# Designing a Minibinder for a Fungal Thioesterase Domain

The target is a thioesterase domain-containing protein from Onygenales.

Target sequence: MDSSGTDAQEKAWSDIQAFLDKAAAKEDNRGWDLPALRATKLVKVASGMAEFEFTVTEQLCNPMGILHGGCASTILDILTSLATLTVPGNDGMVRALSRTLTMTFLRPVPVGTKTRIVVELVAMGRKFVHCKGSILTMDGKICVGCVHDKAVVQAANL

Starting binder sequence: DELTKEDLKELAKKNIKFAVVEEDKNGRDYATVYYEDDDGKERVVSGYLAKDVEEDEFFSIAFN

Every structure and binding outcome here is a computed prediction, and nothing has been measured.

## 1. K17V+V20S+E22K

Q: How would you describe the predicted impact of the binder mutations K17V+V20S+E22K on binding?

A: Strongly negative, most likely. All three sit in the binder's first strand. V20 rests against target V87 and M124, whereas the smaller, polar serine reaches only M124. K22 adds a hydrogen bond to the target's G89 backbone, and position 17 stays peripheral. Lost hydrophobic packing is a plausible cause, though no mutation is isolated. The starting sequence remains the working design.

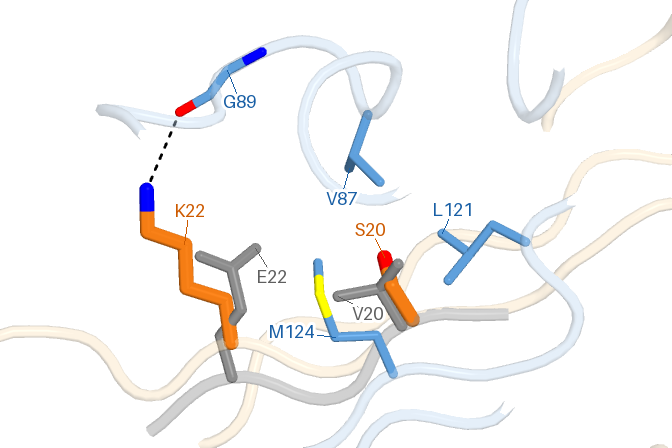
V20S and E22K near target V87, G89 and M124, with old side chains in gray, new ones in orange and target residues in blue. These views use one predicted model apiece and draw its polar contacts as dashes; some don't hold up in repeat predictions, and the text doesn't count them.

## 2. E23N+E55R+F59V

Q: Is E23N+E55R+F59V a gain, a loss or neutral for predicted binding?

A: A large loss. The binder can no longer be placed reliably on the target. Previously, its E23 forms a salt bridge with target R126, while in its second helix E55 hydrogen-bonds to the R126 backbone and F59 covers target A123, G125 and F128. Removing negative charge near an arginine, adding positive charge and shrinking an aromatic side chain could each contribute.

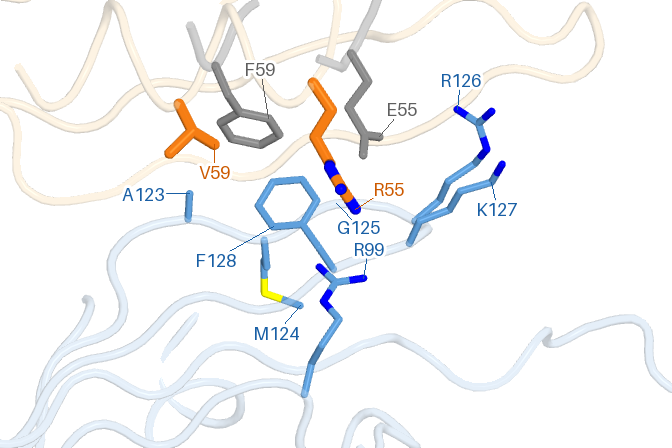
E55R and F59V beside the target stretch from A123 to F128.

## 3. E54D

Q: For the E54D variant, what is the direction of any predicted change in binding?

A: Upward: modelled binding improves. Neither acid at this loop position keeps a contact with the target. However, binder E55 gains a hydrogen bond to the target's K127 backbone, and binder F59 now meets target M124. The shorter side chain may help indirectly, by adjusting how the adjoining helix sits. E54D joins the working design.

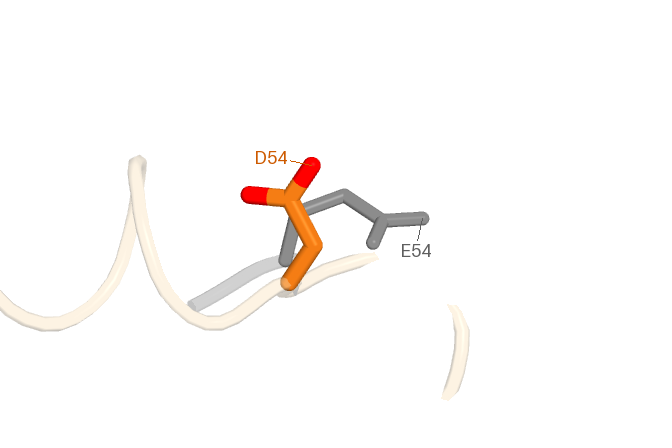
E54D, with no target residue near enough to be drawn.

## 4. F18Y+E22Q+F63L

Q: Can you tell how predicted binding shifts, if at all, with F18Y+E22Q+F63L?

A: It shifts upward. In the first strand, Y18 keeps the ring's packing against target S47, G48, L121 and V122 and adds hydrogen bonds to S47 and the G48 backbone. Q22 grazes target V87 through G89. Meanwhile, helix residue L63 lies more loosely on target V122 than phenylalanine does, and binder Y34 eases off target P88. The tyrosine hydroxyl is an appealing explanation, but its share cannot be separated out. All three mutations are carried forward.

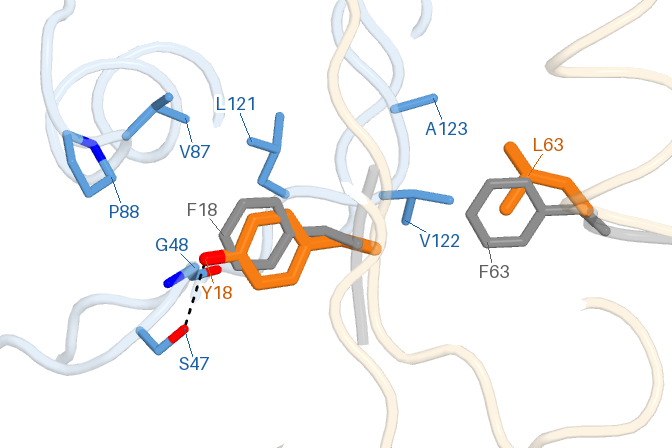
F18Y and F63L with target residues including S47, G48, L121 and V122.

## 5. E55V

Q: Is predicted binding lost with E55V?

A: Yes, it declines sharply. Binder E55 lies against target G125 and R126 and hydrogen-bonds to the backbone of R126 and K127. Valine keeps none of this. A salt bridge between binder D56 and target K127 also disappears, as does binder F59's contact with target M124. The carboxylate probably anchors the helix to this target loop, which a short nonpolar side chain cannot do. E55 stays.

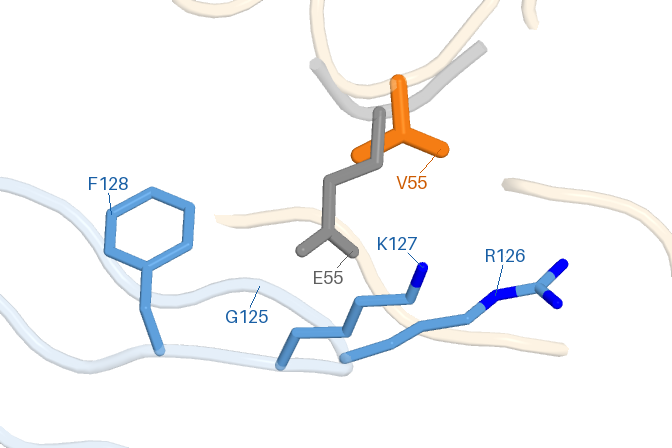
E55V beside target G125, R126, K127 and F128.

## 6. K17E+E23D+Y34H

Q: What impact would you expect K17E+E23D+Y34H to have on binding?

A: Negative, most likely. Binder D23 retains the salt bridge with target R126, and strand positions 17 and 34 only skim the target before and after. Elsewhere, binder Q22 gains a hydrogen bond to the target's P88 backbone, while binder E42 loses its bond to target S47. That loss may matter, but the contacts single out no mutation. The variant is set aside.

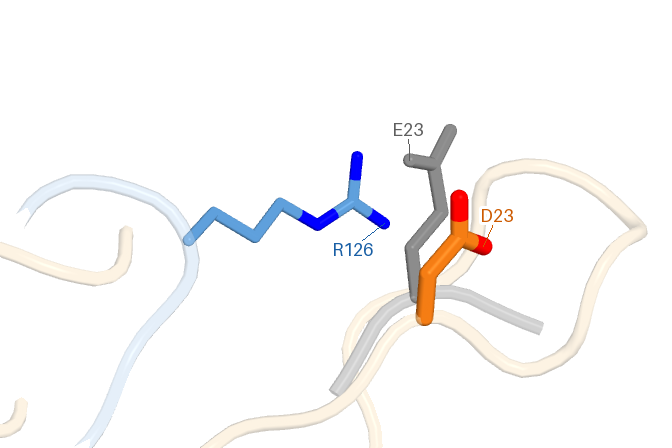
E23D next to target R126.

## 7. A19V+D29R+L63I

Q: Would you label A19V+D29R+L63I as gain, loss or neutral for computed binding?

A: Loss, and a large one. In the second strand, D29R replaces a salt bridge to target R126 with a positive charge close to that same arginine. V19 keeps its backbone pairing and presses on target A123, and I63 moves onto target H130. Binder E55 picks up a salt bridge with R126, but binder Y18 and D56 lose their bonds to target G48 and K127, respectively. Charge repulsion is a likely contributor, perhaps alongside crowding at position 19. None of these mutations is kept.

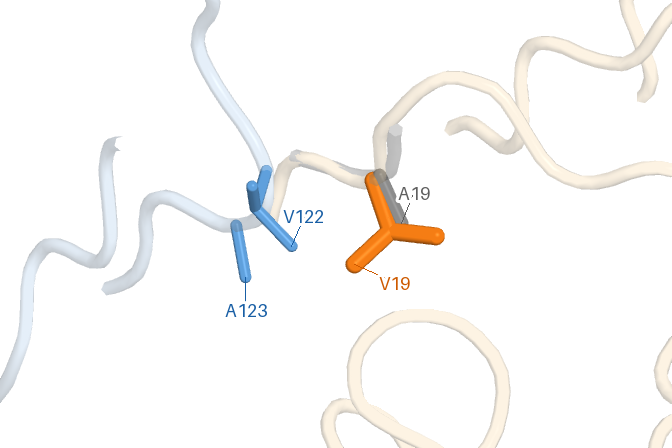
A19V alongside target V122 and A123.

## 8. Y34I+E55I+D56E

Q: In which direction, if any, does Y34I+E55I+D56E move modelled binding?

A: Steeply downward. No dependable arrangement of the complex emerges, so only the old contacts offer clues. Isoleucine cannot reproduce the hydrogen bonds from binder E55 to the target loop, which echoes E55V. Lengthening binder D56, the partner of target K127, or removing the peripheral Y34 ring may add to the damage. The working design is unchanged.

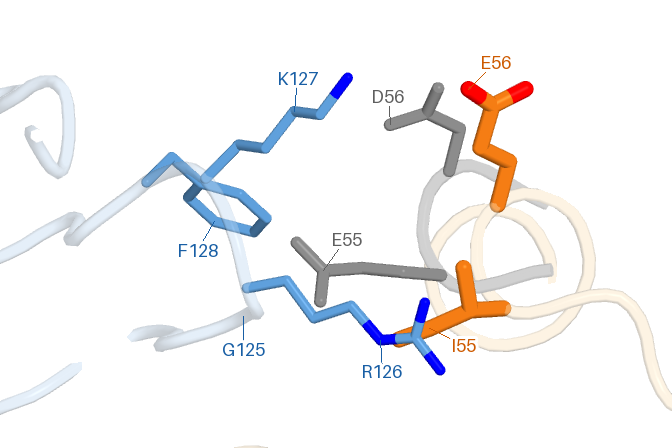
E55I and D56E near target G125 through F128.

## 9. D39N

Q: How does predicted binding shift, if at all, with D39N?

A: It doesn't shift appreciably. This binder loop position has no lasting contact with the target as either aspartate or asparagine, so its charge seems to matter little. The working design keeps D39.

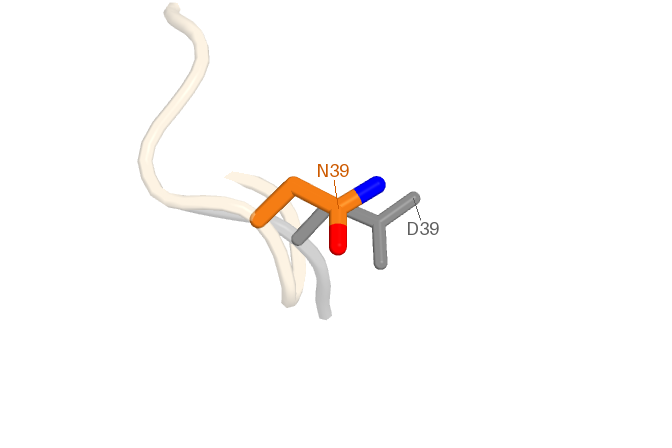
D39N, with no target residue within drawing range.

## 10. V21I

Q: Is modelled binding lost with V21I?

A: No, it's preserved. This first-strand residue pairs with target M124 through backbone hydrogen bonding, which isoleucine maintains. Both side chains are beta-branched and suit a strand, which probably explains the tolerance. Binder Q22 gains a hydrogen bond to the target's P88 backbone without evident benefit, and V21 stays.

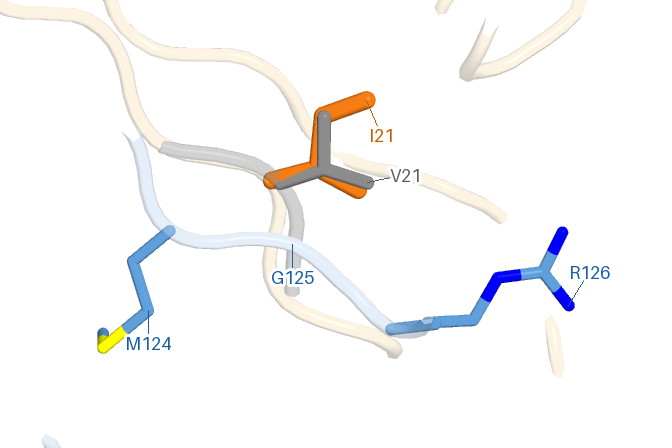
V21I beside target M124, G125 and R126.

## 11. F59H

Q: How would you describe the impact of F59H on predicted binding?

A: Strongly negative, most likely. On the binder's helix, F59 spans target A123, M124, G125 and F128. Histidine gives up G125 but hydrogen-bonds to the M124 backbone. Binder E55, A62 and L63 also gain contacts, while binder Y18 loses its bond to target G48. The added contacts evidently do not compensate, perhaps because a polar ring is costly to bury on this nonpolar patch. F59 is retained.

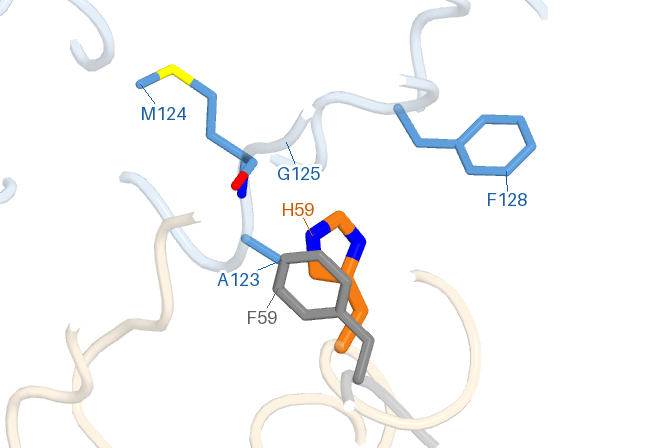
F59H against target A123, M124, G125 and F128.

## 12. E55D

Q: Does E55D count as gain, loss or neutral for predicted binding?

A: Loss. Aspartate still sits against target G125 and R126 and bonds to the R126 backbone, but the hydrogen bond to the K127 backbone is gone. The decline is milder than with valine, suggesting that the carboxylate does part of the job and glutamate's extra reach completes it. The working design keeps E55.

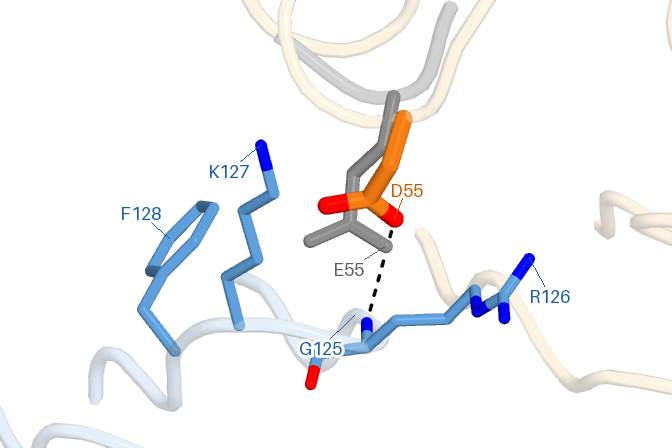
E55D with target G125, R126, K127 and F128.

## 13. A19L

Q: For A19L, what is the direction of any change in computed binding?

A: Downward: it deteriorates. Backbone pairing with target V122 and M124 survives, but leucine adds no packing of its own. Binder Y18 loses its hydrogen bond to target G48, as it does in the variant containing A19V, and binder F59 comes away from target M124. Extra bulk here seems to disturb nearby contacts, so alanine stays.

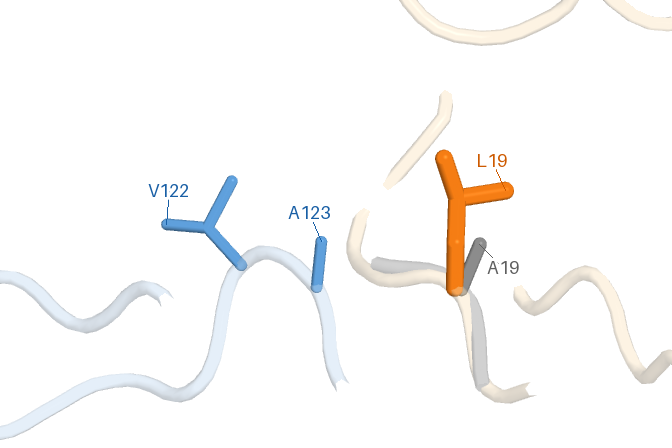
A19L next to target V122 and A123.

## 14. E42V

Q: Can you say how E42V shifts expected binding, if at all?

A: It shifts downward. From the binder's third strand, E42 hydrogen-bonds to target S47. Valine has no polar side-chain group and makes no persistent contact. The same bond disappears in variant 6, which also fares worse, supporting the idea that it is useful. E42 is kept.

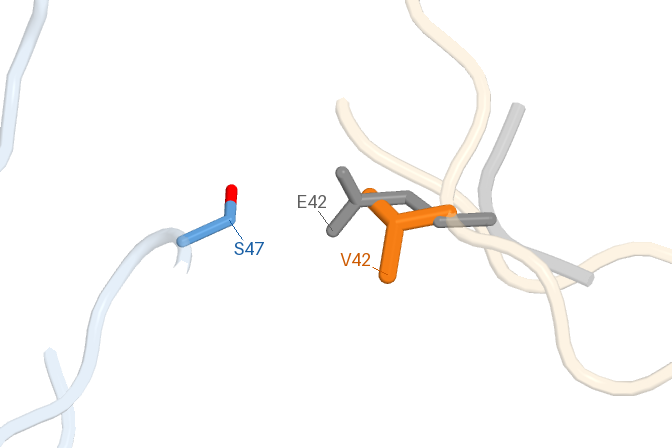
E42V near target S47.

## 15. K17R

Q: Is predicted binding lost with K17R?

A: No, it holds about level. Binder K17 only brushes target L121 and V122, while arginine keeps the charge and hydrogen-bonds to the target's S47 backbone. A bond at the interface's edge may gain little over bonding to water. The working design retains K17.

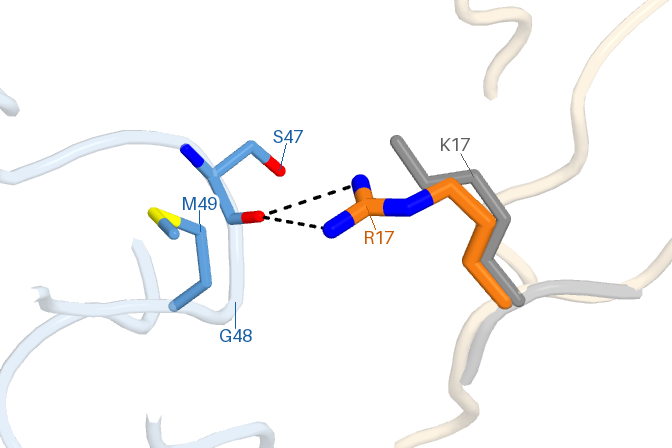
K17R with target S47, G48 and M49.

## 16. I16V+K25E+A62V

Q: What is the expected impact of I16V+K25E+A62V on binding?

A: Positive, most likely. Loop positions 16 and 25 and helix position 62 have no sustained target contact before or after. The visible change is that binder L63 settles against target V122. A subtle repositioning of the helix is possible, but the contacts do not reveal which mutation helps. All three enter the working design.

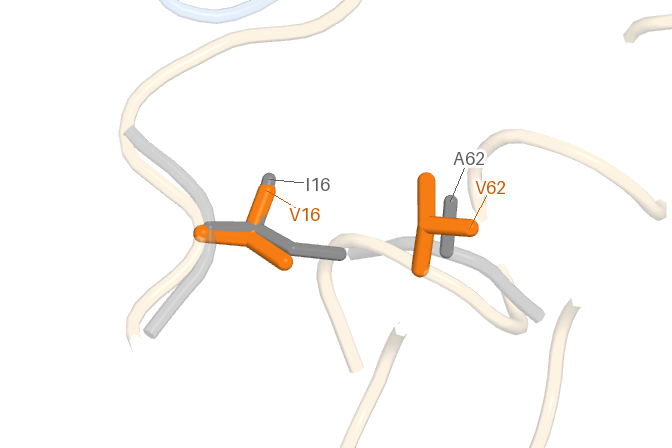
I16V and A62V, with no target residue close enough to appear.

## The final design

Variant 16 is the best overall, and its predicted binding is far better than that of the starting binder. It carries I16V+F18Y+E22Q+K25E+E54D+A62V+F63L.

Final binder sequence: DELTKEDLKELAKKNVKYAVVQEDENGRDYATVYYEDDDGKERVVSGYLAKDVDEDEFFSIVLN

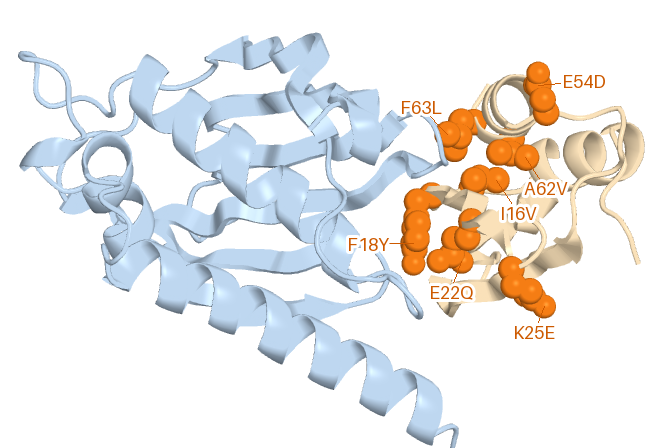
The whole final complex, with the target in pale blue, the binder in pale orange and side chains that differ from the start as orange spheres.

## What this target wants from a binder

The predictions favor a binder strand that pairs with target V122 and M124 through the backbone of positions 19 and 21. Small alanine is preferred at 19, while valine or isoleucine serves at 21. Alongside them, the best design places tyrosine at 18 against target S47, G48, L121 and V122, hydrophobic valine at 20 against target V87 and M124, and glutamate at 42 to bond with target S47.

Around the target's basic loop, the predictions favor acidic binder residues: E23 and D29 for target R126, D56 for target K127, and especially glutamate at 55, long enough to bond along the loop's backbone. Binder F59 supplies a nonpolar ring for the adjacent patch. Positions outside the interface can help too, as aspartate at 54 shows.

They argue against nonpolar or shortened side chains at 55, histidine at 59, bulk at 19 and valine at 42. Positive charge facing target R126 and a small polar residue at binder position 20 also look unfavorable, although that evidence comes only from combined mutations.